Researcher: The surface this minibinder covers is a mostly helical, largely hydrophobic patch with polar edges, on an anti-sigma factor antagonist from Gammaproteobacteria.

The target sequence is: MAGTETLNLPNRFDYSHHRKFDESYASLLSDETCKEIILDFSRVEYIDSAAIGMIVLLQKKCTNLQKIAKIKGAYGATVDILDMAHMQKLFEFI

The starting binder, 65 residues long, is: HEKIKRKIFKKKVSIAFTTLDILEILEKINKKIGSKEIEEMINSAKLNMFEALHKLSKITEILLP

Predicted structure:
């Protein structure tokens, strides 16, 4: 699929990952050929509200640039956290 | 208690959504002005909000293990 890039999230996805997360997607936002960004939660065992804010910020930037943000691979408690935060309203889950 | 933890989490998520919505509005206004100083203030507010949420999570983990 043309223009799809995947970002692999760490085992502990919280504010301490903020700089690396921002750096991981910066070039994708400026790349006009990148139409889709997938956040891969398959390694994630812990996520906090700061990290929820970080992915909301990414989704807002994607929308402003007419790109689509998706989530895949969430499991266990992370699924419940994402659901409680209403992330299904902002992201397609694949 | 899990009920209290869930209530606090939902409020923290609400803080994140509301703050980012306000900052997006301010960013759009500043786009016409182009002030680097205001851009830096907006970025600082964003980071401060994330840090506050992180600290609230640590307090919650200590008080509600």
């Amino acid at each position: 699929m043309a223009g799809t890039e995947t970002l692999n999230l760490p085992n502990r996805f919280d504010y301490s990952h903020h700089r690396k997360f921002d750096e991981s997607y910066a070039s994708l936002l400026s790349d006009e050929t990148c139409k889709e960004i997938i956040l891969d939660f398959s390694r994630v065992e812990y996520i906090d509200s700061a990290a929820i804010g970080m992915i909301v910020l990414l989704q807002k930037k994607c929308t402003n640039l007419q790109k689509i943000a998706k989530i895949k691979g969430a499991y266990g408690a992370t699924v419940d956290i994402l659901d409680m935060a209403h992330m299904q309203k902002l992201f397609e889950f694949i | 208690h899990e009920k209290i933890k869930r209530k606090i989490f939902k409020k923290k998520v609400s803080i994140a959504f509301t703050t980012l919505d306000i900052l997006e509005i301010l960013e759009k206004i500043n786009k016409k002005i182009g002030s680097k100083e205001i851009e830096e203030m907006i970025n600082s507010a964003k980071l401060n909000m994330f840090e506050a949420l992180h600290k609230l999570s640590k307090i919650t983990e200590i008080l509600l293990p």

How do they meet?

Modeller: Binder helix 1 runs from the target's Met84 past Val56 to Lys60, while helix 2 covers its Tyr15, Ala50 and Met54. All structures here, and all effects on binding, are computed rather than measured. Each mutant is built on the best design so far, the template, and compared with it. Replacements are always in the binder.

Researcher: Take Phe9 to Glu, Phe50 to Tyr and Leu53 to Tyr. On the target, Phe9 touches Ser49, Ile81, Met84 and Ala85; Phe50 touches Tyr15, Gly53, Met54 and Leu57; and Leu53 touches Ala50. Does the binder become less sticky?

Modeller: Yes, it is predicted to be far less sticky, with no reliable bound arrangement. Adding charge or polarity at three hydrophobic contacts is a likely cause, though their effects cannot be separated.

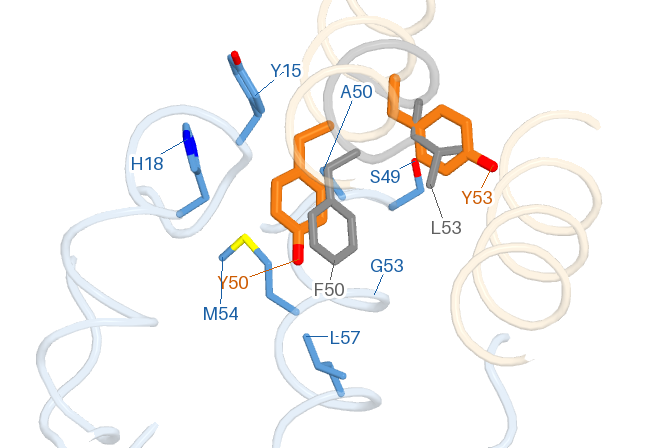
Phe50 to Tyr and Leu53 to Tyr near target Tyr15, Ala50 and Met54, with old side chains gray, new ones orange and target residues blue. These views use one predicted model apiece and draw its polar contacts as dashes; the text follows the consensus of the predictions, so the two can differ.

Researcher: Val13, in helix 1, rests against target Ile52 and Ala85. Does Val13 to Tyr weaken or strengthen the association?

Modeller: It greatly weakens the predicted association, and the binder's placement becomes uncertain. A space that suits valine probably cannot hold an aromatic ring.

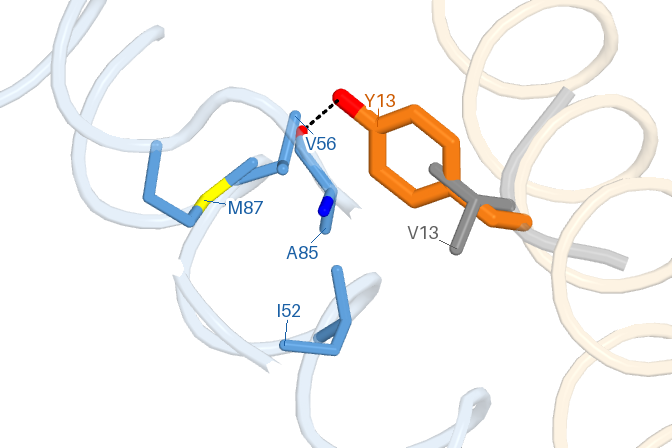
Val13 to Tyr, with target Ile52, Val56, Ala85 and Met87.

Researcher: Leu20, in helix 1, lies across target Gly53, Val56, Leu57 and Lys60. Is it true, as my colleague thinks, that the Leu20 to His mutant binds more poorly?

Modeller: Yes, far more poorly in the prediction, which yields no dependable complex. A flat, polar ring probably cannot reproduce leucine's fit against this nonpolar stretch.

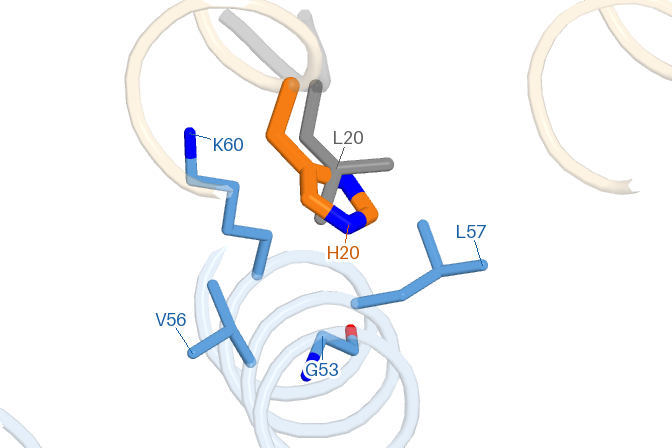
Leu20 to His, with target Gly53, Val56, Leu57 and Lys60.

Researcher: Consider His1 to Asn with Lys46 to Glu. His1, at the chain's tip, has no lasting target contact, and Lys46, in helix 2, touches target Leu57. Is the binder less sticky?

Modeller: No, it is predicted to be stickier, and this mutant becomes the template. Glu46 still touches Leu57 and Asn1 finds no steady partner, so the contacts do not explain the gain.

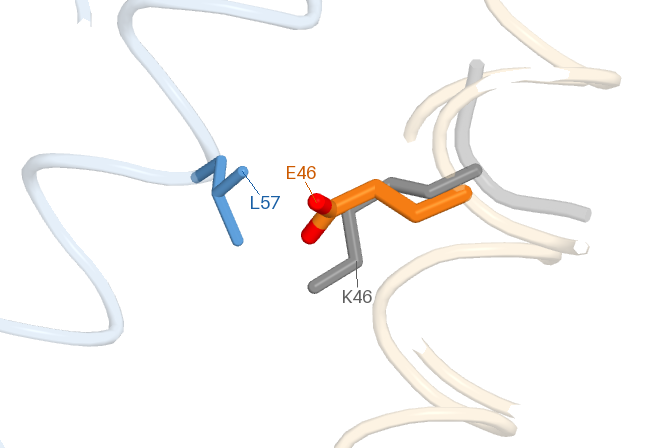
Lys46 to Glu beside target Leu57.

Researcher: Asp21, in helix 1, forms a salt bridge with target Lys60. Does Asp21 to Tyr weaken or strengthen binding?

Modeller: It weakens the modelled binding. Tyr21 makes no consistent contact, so the binder probably gives up a charge pair for nothing in return.

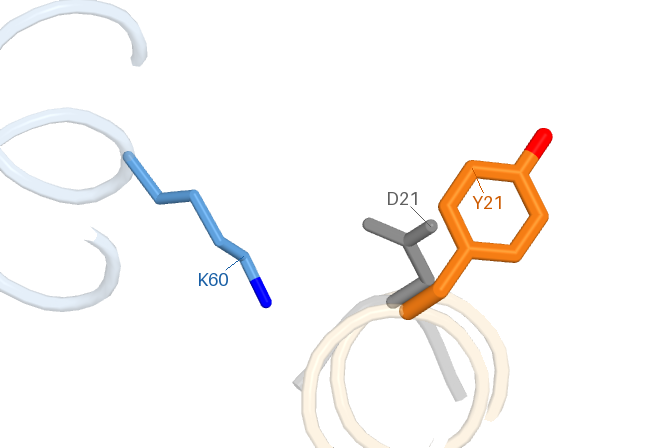
Asp21 to Tyr beside target Lys60.

Researcher: Glu46 leans on target Leu57. My colleague expects Glu46 to Arg to bind more poorly than the template. Is that so?

Modeller: No, it is predicted to bind more strongly, and Arg46 is carried forward. It keeps the Leu57 contact, while binder Phe50 loses one with target His18. Neither explains the improvement, and a simple charge preference is doubtful, since the earlier gain came with the removal of a positive charge here.

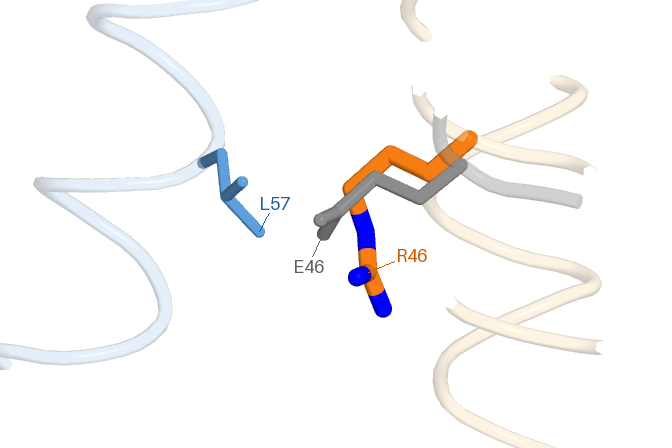
Glu46 to Arg beside target Leu57.

Researcher: Now take Asp21 to Asn, Leu53 to Lys and Glu61 to Asp. Asp21 pairs with target Lys60, Leu53 touches target Ala50, and Glu61, in helix 2, hydrogen-bonds to target Tyr46. Does stickiness fall?

Modeller: Yes, predicted stickiness falls steeply, and no trustworthy complex emerges. Neutralizing a salt bridge partner, charging a hydrophobic contact and shortening a hydrogen-bonding side chain could each contribute.

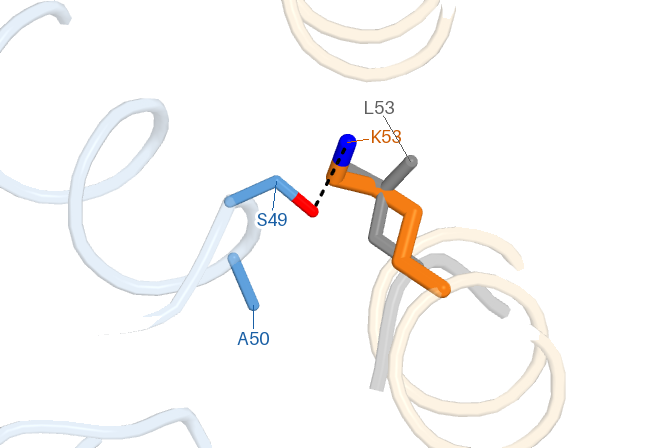
Leu53 to Lys, with target Ser49 and Ala50.

Researcher: Phe17, in helix 1, sits against target Val56, Met87 and Leu90, while Ile59, in helix 2, has no regular target partner. Does Phe17 to Ile with Ile59 to Met loosen or tighten the association?

Modeller: It loosens the computed association. Ile17 only grazes Val56 and Met87. Binder Phe9 loses target Ala85, and binder Phe50 trades target Leu57 for Ala50. Isoleucine may be too short to fill the ring's place, although Met59 cannot be ruled out.

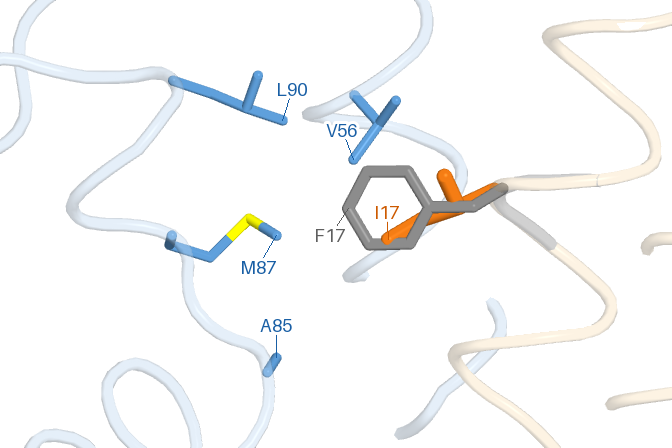
Phe17 to Ile, with target Val56, Met87 and Leu90.

Researcher: Another mutant combines Leu20 to Ala, Asp21 to Gln and Phe50 to Ser. Leu20 and Phe50 both cover target Gly53 and Leu57, and Asp21 pairs with target Lys60. Does it bind more poorly, as my colleague suspects?

Modeller: Yes, predicted binding is much poorer, and the binder cannot be placed with confidence. Losing two large hydrophobic side chains and a charge probably strips away the middle of the interface.

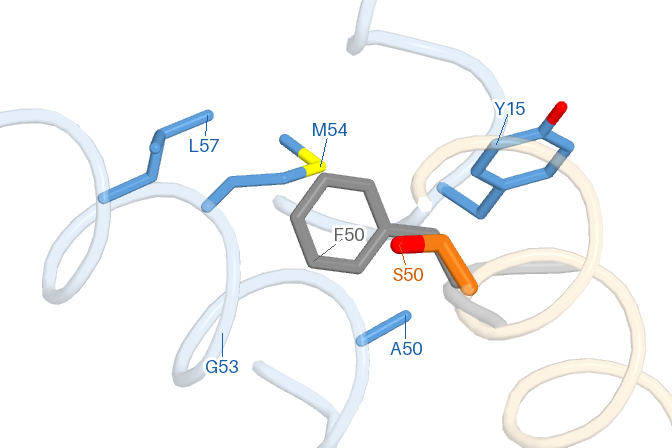
Phe50 to Ser, laid onto the template's pose, with target Tyr15, Gly53, Met54 and Leu57.

Researcher: What about Ala16 to Gly, Glu51 to Ile and Leu53 to Lys? Ala16, in helix 1, brushes target Gly53, while Glu51 and Leu53, in helix 2, touch target Tyr15 and Ala50 respectively. Is the binder less sticky?

Modeller: Yes, far less sticky, by prediction. Gly16 has no stable contact, Ile51 keeps Tyr15, and Lys53 touches target Ser49 and Ala50, hydrogen-bonding to the Ser49 backbone. Binder Phe50 gains target His18, but binder Leu20 loses target Gly53. The new bond may not repay the cost of taking lysine out of water, and glycine may destabilize the helix.

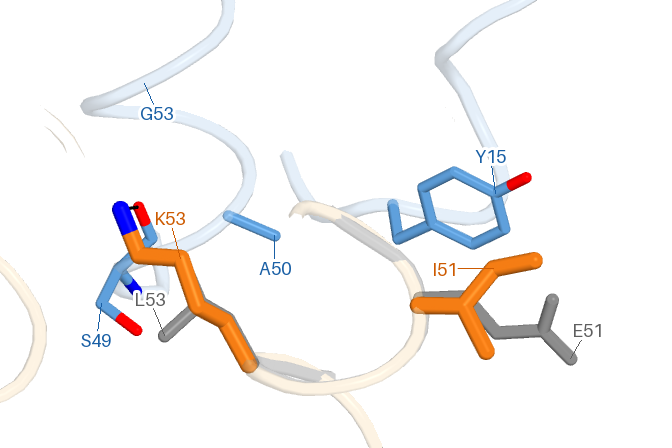
Leu53 to Lys and Glu51 to Ile, with target Tyr15, Ser49 and Ala50.

Researcher: Lys12, in helix 1, touches target Ser49, while Ser44 and Ala52, in helix 2, have no lasting target contacts. Do Lys12 to Glu, Ser44 to Arg and Ala52 to Gly together weaken or strengthen the association?

Modeller: They strengthen the predicted association, and all three enter the template. Glu12 stays against Ser49 and adds a hydrogen bond to it, and binder Leu47 now reaches target His18. Arg44 and Gly52 have no steady target partners. A carboxylate is a good hydrogen-bond acceptor, which may explain the gain, but no single replacement can be credited.

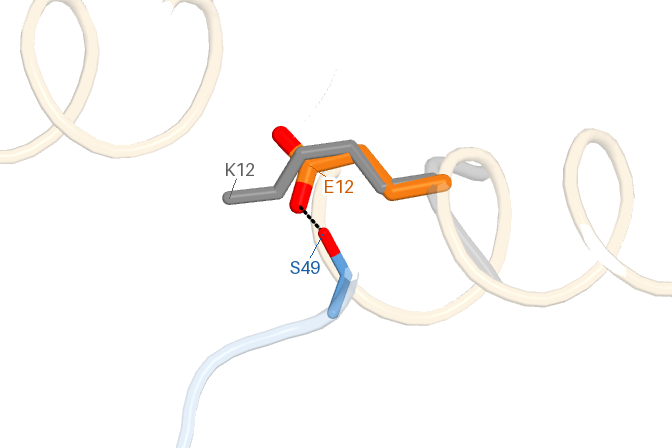
Lys12 to Glu beside target Ser49.

Researcher: Leu20 still spans target Gly53, Val56, Leu57 and Lys60. My colleague thinks Leu20 to Ala alone binds more poorly. Is that true?

Modeller: Yes, by a wide predicted margin. Ala20 retains only Leu57 and Lys60. Binder Arg6 loses a salt bridge to target Asp80, and binder Val13 loses target Ile52. In exchange, binder Glu24 settles against target Lys60, Arg46 pairs with target Asp22, and the Leu47 backbone hydrogen-bonds to target Tyr15. These additions apparently cannot replace leucine's hydrophobic fit.

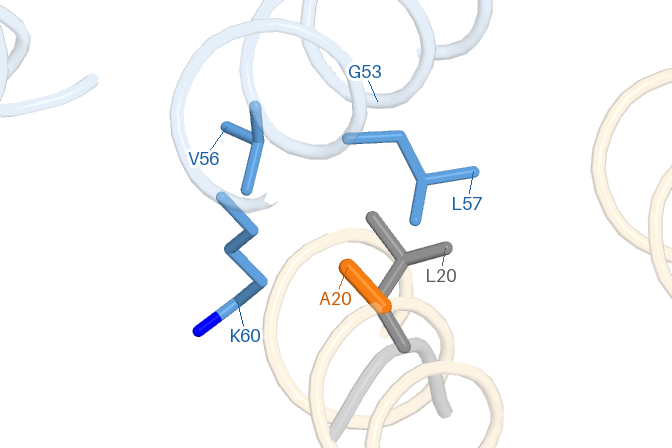
Leu20 to Ala, with target Gly53, Val56, Leu57 and Lys60.

Researcher: In this template, Leu53 touches both Ser49 and Ala50 of the target. With Leu53 to Tyr alone, does the binder become less sticky?

Modeller: Yes, it is expected to be much less sticky. Tyr53 keeps only Ala50, binder Leu20 loses target Leu57, and binder Phe9 gains target Ile52. The ring probably fits badly so close to the target helix and shifts the surrounding packing.

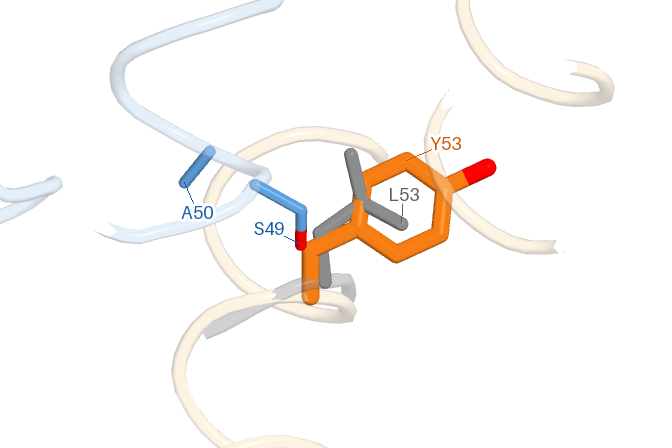
Leu53 to Tyr, with target Ser49 and Ala50.

Researcher: At that same contact with target Ser49 and Ala50, does Leu53 to Met weaken or strengthen binding?

Modeller: It weakens computed binding, though less than tyrosine does. Met53 touches both residues, so the contacts offer no explanation. Since methionine is also hydrophobic, leucine's compact, branched shape may be what matters.

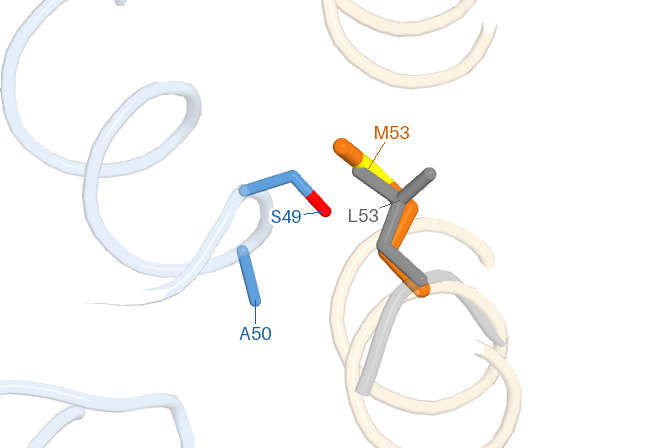
Leu53 to Met, with target Ser49 and Ala50.

Researcher: Take Phe50 to Leu, Glu51 to Trp and Leu53 to Asn. Phe50 and Glu51 share target Tyr15, Phe50 also covers target Gly53, Met54 and Leu57, and Leu53 meets target Ser49 and Ala50. Is my colleague justified in expecting poorer binding?

Modeller: Yes, modelled binding is far poorer, with no well-defined docking. Position 53 is already sensitive on its own, and reshaping two neighbours may further spoil the fit of helix 2.

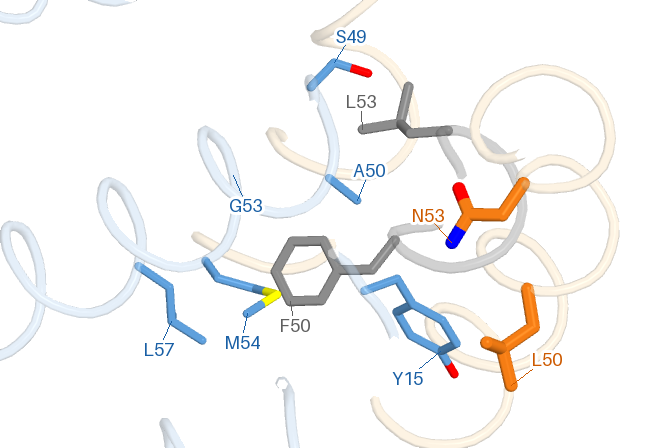
Phe50 to Leu and Leu53 to Asn, laid onto the template's pose, with target Tyr15, Ala50 and Met54.

Researcher: Glu12 hydrogen-bonds to target Ser49, and Arg46 rests on target Leu57. With Glu12 to Lys and Arg46 to Tyr, is the binder less sticky?

Modeller: Yes, predicted stickiness drops sharply. Both positions still touch their partners, but the hydrogen bond disappears. Binder Arg6 also loses its bridge to target Asp80, and binder Val13 loses target Ile52. This fits a useful role for Glu12, though losing Arg46 could matter as much.

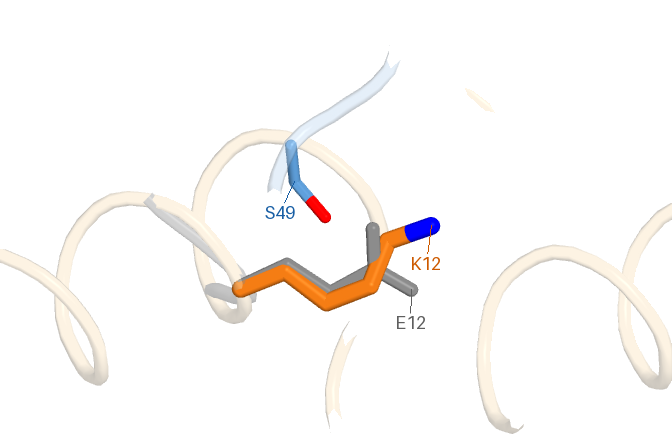
Glu12 to Lys beside target Ser49.

Researcher: Phe9 nestles among target Ser49, Ile81, Met84 and Ala85. Glu24, in helix 1, pairs with target Lys60 and hydrogen-bonds to Asn64, while Glu51 touches target Tyr15. Do Phe9 to Asn, Glu24 to Arg and Glu51 to Ala weaken or strengthen the association?

Modeller: Together they severely weaken it in the prediction, leaving the bound position unresolved. Plausible causes include lost aromatic packing and repulsion between binder Arg24 and target Lys60.

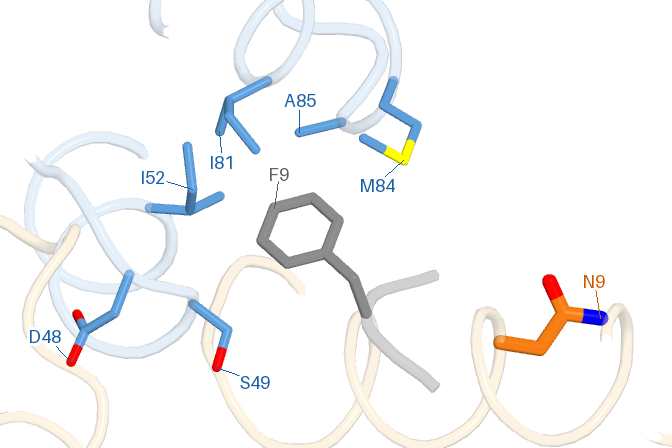
Phe9 to Asn, laid onto the template's pose, with target Ser49, Ile81, Met84 and Ala85.

Researcher: Consider Arg6 to Leu, Phe50 to Met and Ser57 to His. Arg6, in helix 1, bridges to target Asp80 and touches Met84. Phe50 covers target Tyr15, Gly53, Met54 and Leu57, and Ser57, in helix 2, skims target Tyr46, Asp48 and Ser49. Is binding poorer, as my colleague believes?

Modeller: Yes, it is computed to be far poorer. Leu6 keeps Met84 without the salt bridge, and Met50 loses Leu57. His57 lies against target Tyr46 and hydrogen-bonds to it, but binder His54 loses its hydrogen bond to target Asp48. The combined losses probably outweigh that gain.

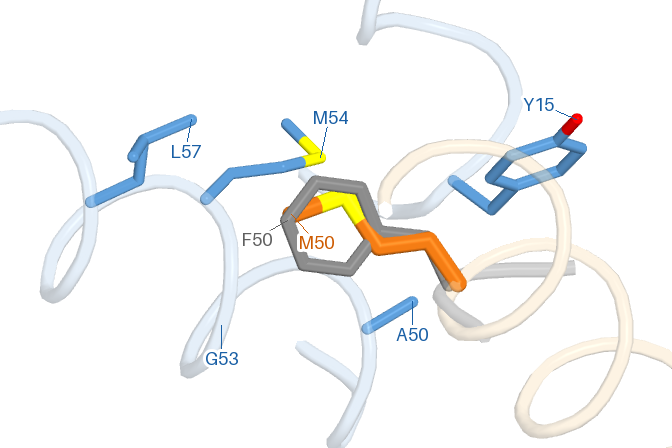
Phe50 to Met, with target Tyr15, Gly53, Met54 and Leu57.

Researcher: Leu20 covers target Gly53, Val56, Leu57 and Lys60, and Leu53 covers target Ser49 and Ala50. With Leu20 to Lys and Leu53 to Tyr, does the binder become less sticky?

Modeller: Yes, far less sticky in the prediction, and no convincing complex forms. Tyr53 is costly alone, and Lys20 probably adds to that by bringing positive charge onto a nonpolar patch beside target Lys60.

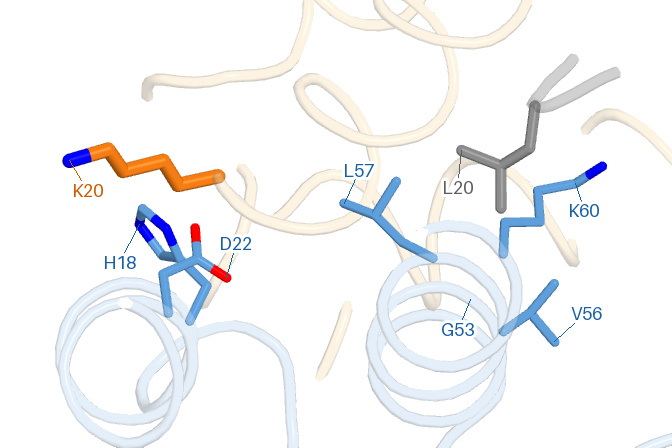
Leu20 to Lys, laid onto the template's pose, with target Gly53, Val56, Leu57 and Lys60.

Researcher: Which design is best overall?

Modeller: The one carrying His1 to Asn, Lys12 to Glu, Ser44 to Arg, Lys46 to Arg and Ala52 to Gly. It is predicted to bind far better than the starting binder, with a confidently modelled interface.

Its sequence is: NEKIKRKIFKKEVSIAFTTLDILEILEKINKKIGSKEIEEMINRARLNMFEGLHKLSKITEILLP

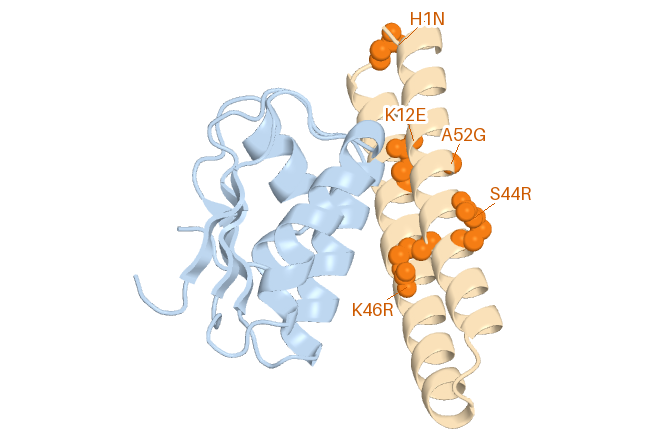
The whole final complex, with the target pale blue, the binder pale orange and side chains that differ from the start as orange spheres.

Researcher: What does this target want from a binder?

Modeller: The predictions favor a closely fitted hydrophobic centre. Single replacements give the clearest evidence: the binder does best with a small Val13 against target Ile52 and Ala85, Leu20 across target Gly53, Val56 and Leu57, and Leu53 against target Ser49 and Ala50. Binder Phe9, Phe17 and Phe50 supply broad aromatic contacts, though their support comes from combined replacements.

Around that centre, the predictions favor complementary polar side chains: acidic Asp21 and Glu24 by target Lys60, Arg6 by target Asp80, Glu12 by target Ser49, and His54 by target Asp48. Of these, only Asp21 is tested alone. At binder position 46, arginine is preferred to glutamate for reasons the contacts leave open. The predictions argue against crowding the centre with larger rings, shrinking its side chains, placing charge within it, or giving up the salt bridges at its edge.